# Sequence variants of a minibinder against the molybdopterin synthase sulfur carrier subunit

The target was the molybdopterin synthase sulfur carrier subunit from the Terrabacteria group.

Target sequence: MVKVLLFAQFQEAAGRESVEIDAAGHPVSHVKSVLKENYGILELDDANVAVNEEYTNMSTELKDGDTVAFIPPVSGG

Starting minibinder sequence: PSAREMRRVRRELEEKLITIAALSMRPPTREDKRLVRRLRGEVLEMVRRYGEYFSDTLMVFVRVGLQIAEMVLNAQ

Co-folded model of the target and the binder:
Amino acid sequence: MVKVLLFAQFQEAAGRESVEIDAAGHPVSHVKSVLKENYGILELDDANVAVNEEYTNMSTELKDGDTVAFIPPVSGG
Amino acid sequence: PSAREMRRVRRELEEKLITIAALSMRPPTREDKRLVRRLRGEVLEMVRRYGEYFSDTLMVFVRVGLQIAEMVLNAQ
């Protein structure tokens, strides 16, 4: 299980601060797909991502117990 | 602090962290670094003043945002 932390507009869209997703052995981009499909969060293509509080990219492979954080893009400004 | 004040503080903090992250997505100019240095200082002060009221989740984003700020400031 991977814990996904949601920030700002992503937190508002999901109605919660975090979700748990069965994504161990998958890249961060898999989590993006799950969030889009299951929570309607659509702006993830442009988001910055961190895994275990380290800035990284969408191709990073996730392990059981990892924490993923998405930082949404600047909106209009 | 009131609930209204905390909502304002949180929104301002979120905007600053999002701006820092956005500036990390391109080679920084001198002006970008000056802005990031200012934003980092403002975030640190907000944590000093209000940090005991922030959720654990928000503090993760603060720490990630400050890490990104250091990356920007150390870029050539």

All structures and outcomes described here were computed, and none was measured experimentally.

1. The binder edits R10→K, A22→N and I68→A were together predicted to be advantageous over the starting design. In helix 1, A22 had only rested against target V74, whereas N22 also reached P73 and hydrogen-bonded to the backbone of P72 and V74. K10 preserved the bond to target Q11, and A68 in helix 3 still met target Y55, although binder Q67 lost its bond to that residue's backbone. Pairing an amide with exposed loop backbone plausibly helped, but no edit was tested alone. This variant became the working design.

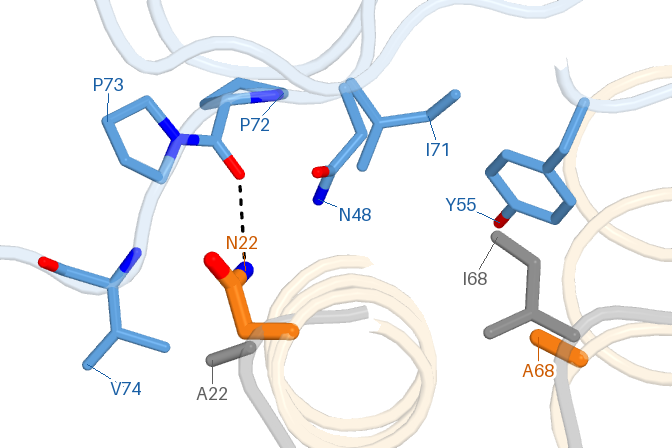
A22→N and I68→A near target N48, Y55, I71 and P72 to V74, with old side chains in gray, new ones in orange and target residues in blue. Each close-up shows one of several predicted models, with close polar atoms joined by dashes; the text goes by what most predictions agree on, which may be fewer bonds.

2. Introducing L17→F in helix 1 and L58→F in helix 3 was predicted to be strongly damaging. L17 had lain against target F7 and L58 had grazed it, but neither phenylalanine found a stable partner. Binder E14 and I18 also left F7, and K10 lost its bond to target Q11. The larger rings may have fitted poorly beside this loop, and the edits were discarded.

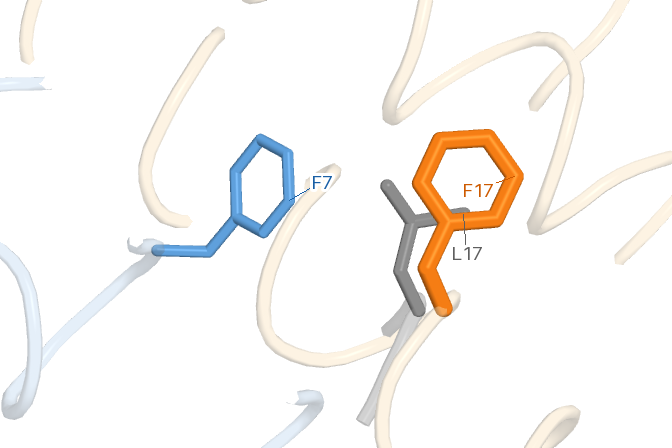
L17→F beside target F7.

3. The combination E14→L, L58→M and F61→K was predicted to be severely damaging and was dropped. F61, in helix 3, had occupied a hydrophobic patch formed by target L5, L6, F7, A69 and I71. Lysine hydrogen-bonded to target Q11 and the L6 backbone but gave up A69 and I71. Binder L14 lost target A8, M58 only brushed E17, and K10 released Q11. The new bonds probably did not repay the cost of placing a charge on a nonpolar surface.

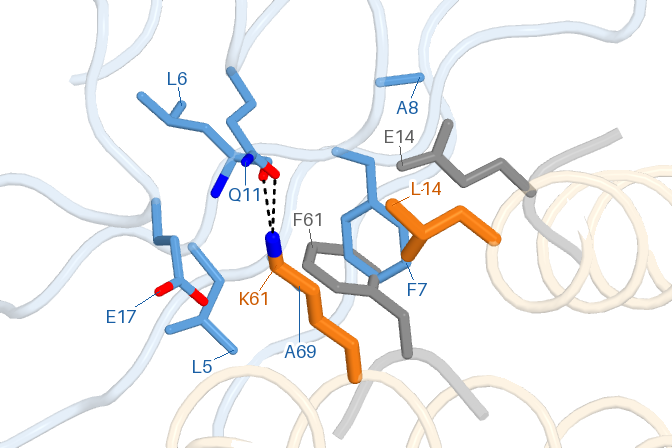
F61→K and E14→L with target L5 to A8, Q11, E17 and A69.

4. A21→V with R30→E was predicted to be highly advantageous, and both edits entered the working design. Alanine in helix 1 had scarcely reached target N48, Y55 and I71, while valine sat firmly against them. Binder E14 gained a hydrogen bond to the target A8 backbone and N22 gained one to N48. Target F7 exchanged its contacts with binder E14, L17 and I18 for contact with T57. Position 30, in helix 2, had no lasting target contact in either form, so better filling by valine was the likelier cause.

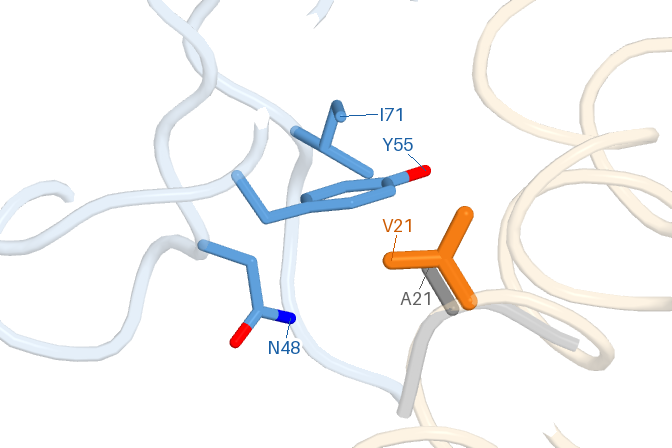
A21→V among target N48, Y55 and I71.

5. The edits M25→Q, R49→E and V60→A were predicted to be damaging and were not kept. Glutamine in helix 1 retained methionine's contact with target N48 but not with Y55. In helix 3, V60 had covered target L5 and E53, whereas alanine hardly reached L5. Binder position 49 stayed out of the interface, which suggested that reduced nonpolar coverage accounted for the decline.

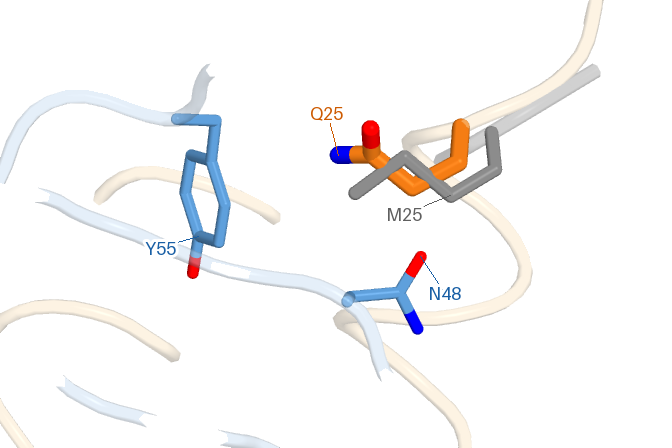
M25→Q beside target N48 and Y55.

6. Together, V21→M, T57→R and F61→D were predicted to be strongly damaging, leaving the working design unchanged. The variant could not be placed reliably on the target, so its contacts were unknown. Binder T57 had adjoined target L5, F7 and E17, and F61 had met F7 and I71. Charges on this largely hydrophobic surface were a possible cause, as was crowding by the longer residue at binder position 21.

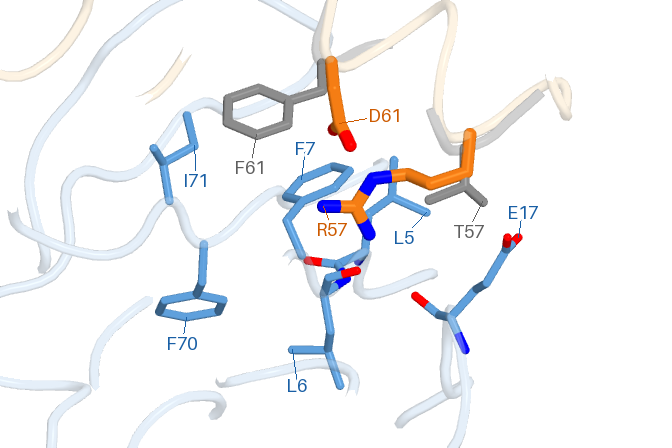
T57→R and F61→D near target L5 to F7, E17, F70 and I71, with the variant superimposed on the earlier design's pose.

7. K10→I paired with A68→Y was predicted to be very damaging and was rejected. Isoleucine could not reproduce the lysine's hydrogen bond to target Q11. Tyrosine touched target Y55 as alanine had, but binder V21 lost its contact with Y55 and V64 lost its backbone bond to it. The bond from binder E14 to target A8 also disappeared. Bulk at position 68 may have displaced its neighbours from the target ring.

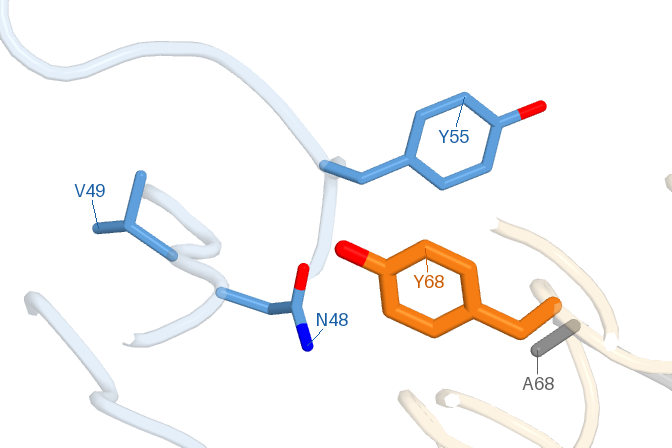
A68→Y near target N48, V49 and Y55.

8. The helix 3 edits F61→V, G65→I and A68→F were predicted to be severely damaging. Valine kept target F7 but lost I71, isoleucine reached both, and F68 added target N48 to the existing Y55 contact. Helix 1 regained F7, yet binder E14 and N22 lost their bonds to the target A8 and P72 backbones, and V21 left Y55. Added bulk on one helix appeared to unsettle the other, and none of the edits was retained.

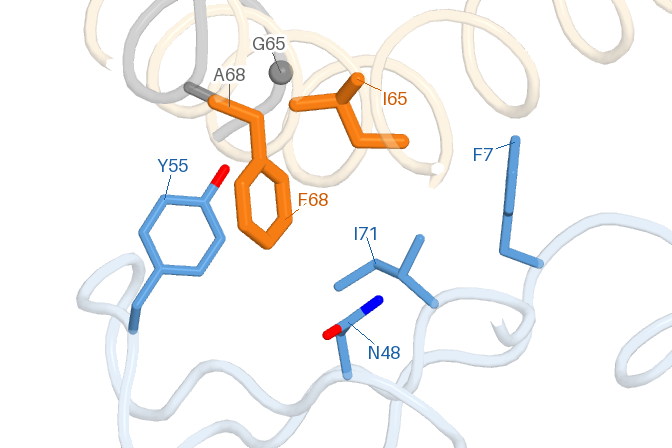
A68→F and G65→I with target F7, N48, Y55 and I71.

9. In helix 1, E14→R and I18→L were predicted to be strongly damaging and were set aside. E14 had bonded to the target A8 backbone, and I18 had leaned on target P72 and V74. No dependable arrangement emerged for the variant, so contacts could not explain the result, although charge reversal at position 14 was a reasonable suspect.

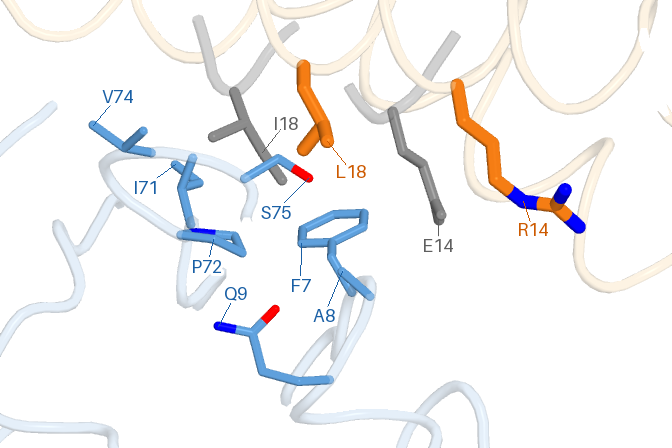
I18→L and E14→R near target F7 to Q9, I71, P72, V74 and S75.

10. The step comprising V60→Y and Q67→H was predicted to be highly damaging and was not adopted. Tyrosine kept the valine's partners, extended to target T67 and A69, and hydrogen-bonded to the E53 backbone. Histidine gave up the glutamine's bond to that backbone and lay against target Y55, which binder V64 no longer covered. The broader reach of position 60 apparently did not offset the rearrangement around E53 and Y55.

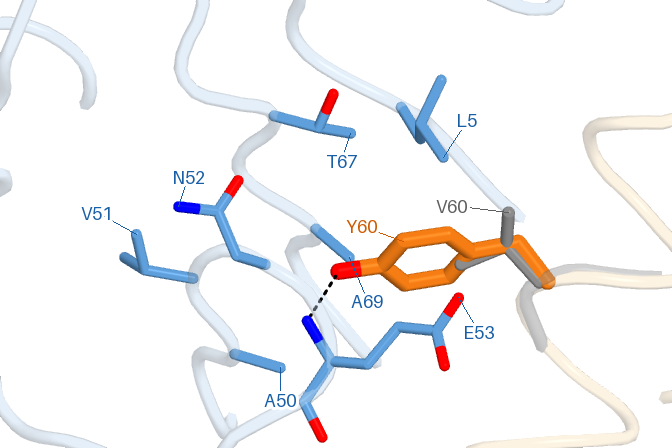
V60→Y with target L5, A50 to E53, T67 and A69.

11. S55→D, F61→S and V64→A were jointly predicted to be severely damaging, and the working design stood. The modelled placement was too uncertain to assign new contacts. Binder S55, in a loop, had hydrogen-bonded to target E17, which an aspartate would be expected to repel. Shortening F61 and V64 presumably also removed hydrophobic cover from target F7, I71 and Y55.

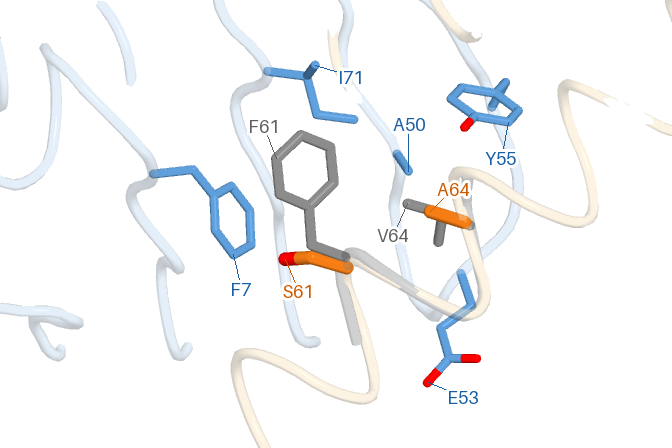
V64→A and F61→S near target F7, A50, E53, Y55 and I71, with the variant overlaid on the earlier design's pose.

12. Combining E14→I with N22→L was predicted to be strongly damaging. The binder adopted a different orientation, with I14 only skimming target V74 and L22 lying against E53. Neither side chain could form the earlier hydrogen bonds to target N48 or the A8 and P72 backbones. Those directional bonds may have helped to hold helix 1 in register, and E14 and N22 were retained.

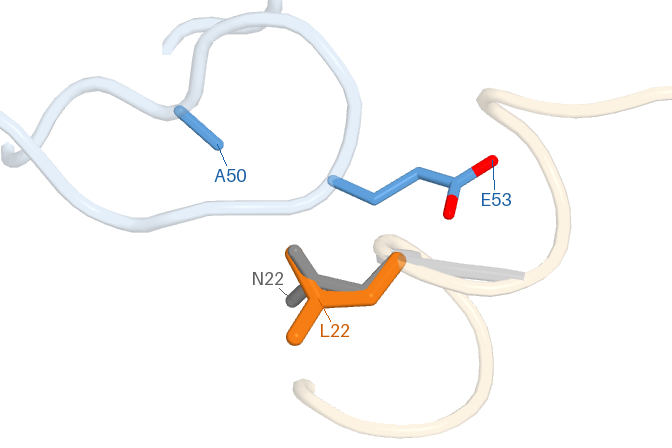
N22→L near target A50 and E53, with the old binder superimposed on the new pose.

13. V21→L and F61→Y were predicted to be very damaging and were discarded. Tyrosine hydrogen-bonded to the target L5 and F70 backbones and spread over nearby residues, but left I71. Leucine lost target N48 while gaining a backbone bond to Y55. Elsewhere, binder E14 and V64 lost their bonds to target A8 and Y55, respectively. Even these conservative enlargements seemed to shift the fit at a cost greater than the new bonds returned.

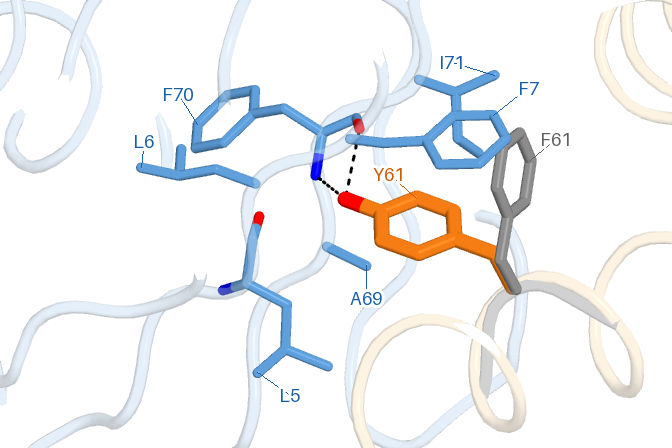
F61→Y among target L5 to F7 and A69 to I71.

14. The pair T19→L and V64→L was predicted to be advantageous and was carried into the working design. L64, in helix 3, kept the valine's contacts with target E53 and Y55, including its backbone hydrogen bond, and also reached A50. Position 19 in helix 1 only grazed target V74 before and after. The gain therefore probably came from leucine filling space near A50 without disturbing other contacts.

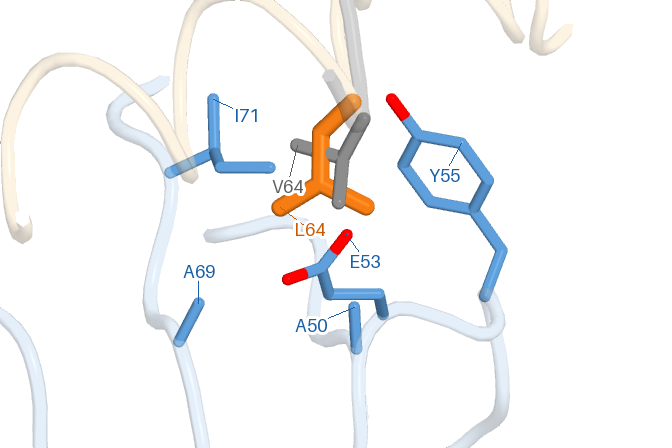
V64→L with target A50, E53, Y55, A69 and I71.

15. S55→Y together with A68→L was predicted to be strongly damaging and was not kept. The new tyrosine rested on target E17 without the serine's hydrogen bond. L68 still met target Y55, but binder L64 lost its backbone bond to that residue, M71 lost contact with it, and Q67 released the target E53 backbone. As in steps 7 and 8, enlarging position 68 coincided with losses around target Y55, suggesting limited room there.

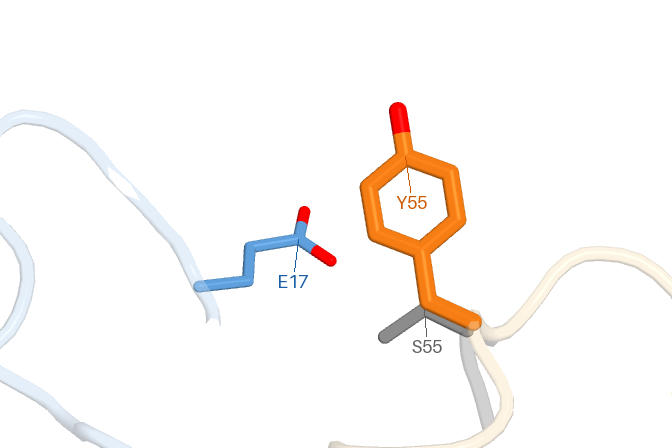
Binder S55→Y beside target E17.

16. The edits E14→D, I18→T and S55→R were predicted to be tolerated, with essentially no net change. Aspartate stayed against target A8 without the backbone bond, and threonine made only glancing contact with P72 and V74, where isoleucine had sat closely. Arginine replaced the hydrogen bond to target E17 with a salt bridge, and binder V60 gained target F7. Gains and losses may have cancelled, and the working design was left as it was.

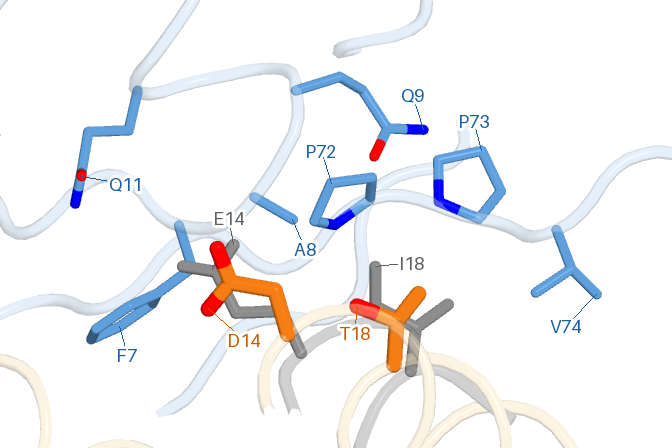
I18→T and E14→D near target F7 to Q9, Q11 and P72 to V74.

17. E14→M with R63→Y was predicted to be severely damaging and was rejected. Tyrosine in helix 3 still touched target E53 but could not replace the arginine's salt bridge. Methionine lay against target F7 and A8 without bonding to the backbone, and binder K10 lost target Q11. Renewed contact of binder L17 and I18 with F7, and a bond from N22 to the target V74 backbone, seemed insufficient compensation.

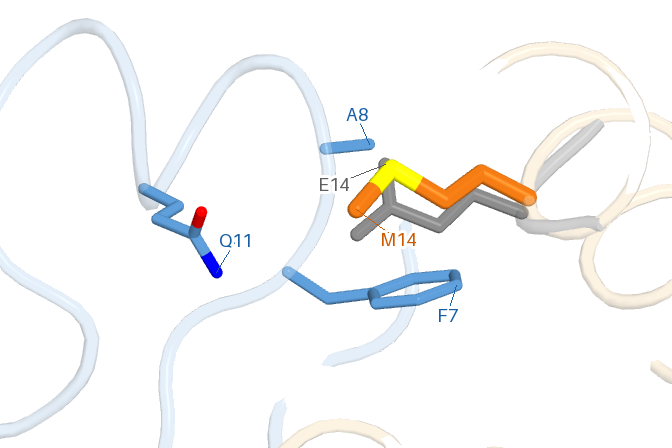
E14→M with target F7, A8 and Q11.

18. I18→T and F61→H were predicted to be damaging and were not adopted. Threonine kept target V74 but lost P72, while histidine kept F7 but lost I71. Because I18→T had been tolerated in step 16, albeit with different partners, the smaller and more polar ring was the likelier liability.

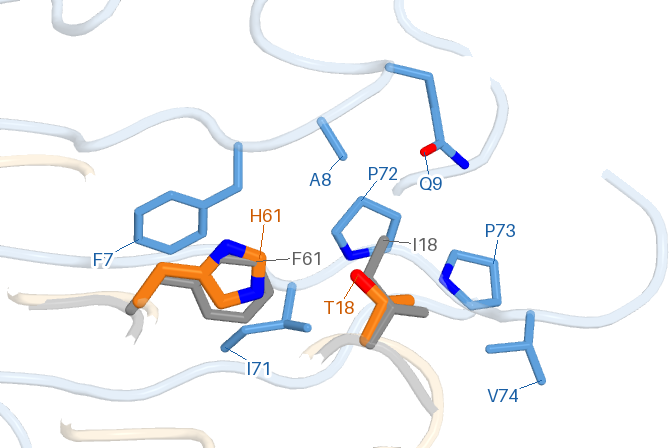
I18→T and F61→H near target F7 to Q9 and I71 to V74.

The best design overall was that of step 14, carrying R10→K, T19→L, A21→V, A22→N, R30→E, V64→L and I68→A. Collectively these edits were predicted to be highly advantageous over the start, and the interface was modelled with confidence.

Final sequence: PSAREMRRVKRELEEKLILIVNLSMRPPTEEDKRLVRRLRGEVLEMVRRYGEYFSDTLMVFVRLGLQAAEMVLNAQ

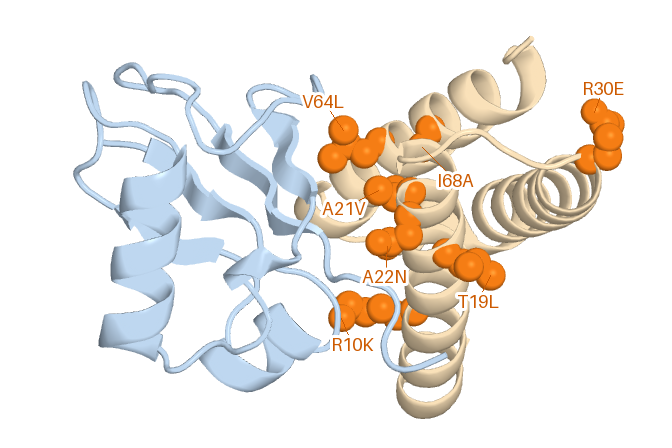
The final complex, with the target in pale blue, the binder in pale orange and side chains that differ from the start as orange spheres.

Although the edits were always tested in groups, the predictions favored a closely fitted hydrophobic centre built from binder helices 1 and 3. It comprised phenylalanine at 61 against target F7 and I71, valine at 21 against N48, Y55 and I71, and leucine at 64 against A50, E53 and Y55. Binder I18, M25, T57, V60 and M71 extended this surface, and a small residue was preferred at 68.

Around that centre, the predictions favored complementary polar groups on the binder: an acidic residue at 14 beside target A8, asparagine at 22 for N48 and the P72 backbone, lysine at 10 for Q11, arginine at 63 and glutamine at 67 for E53, and serine or arginine at 55 for E17. They disfavored variants that replaced F61, enlarged position 68, went beyond valine at 21, markedly resized V60, or made position 14 hydrophobic or basic. New contacts were generally not favored when they came at the expense of the established fit around target Y55.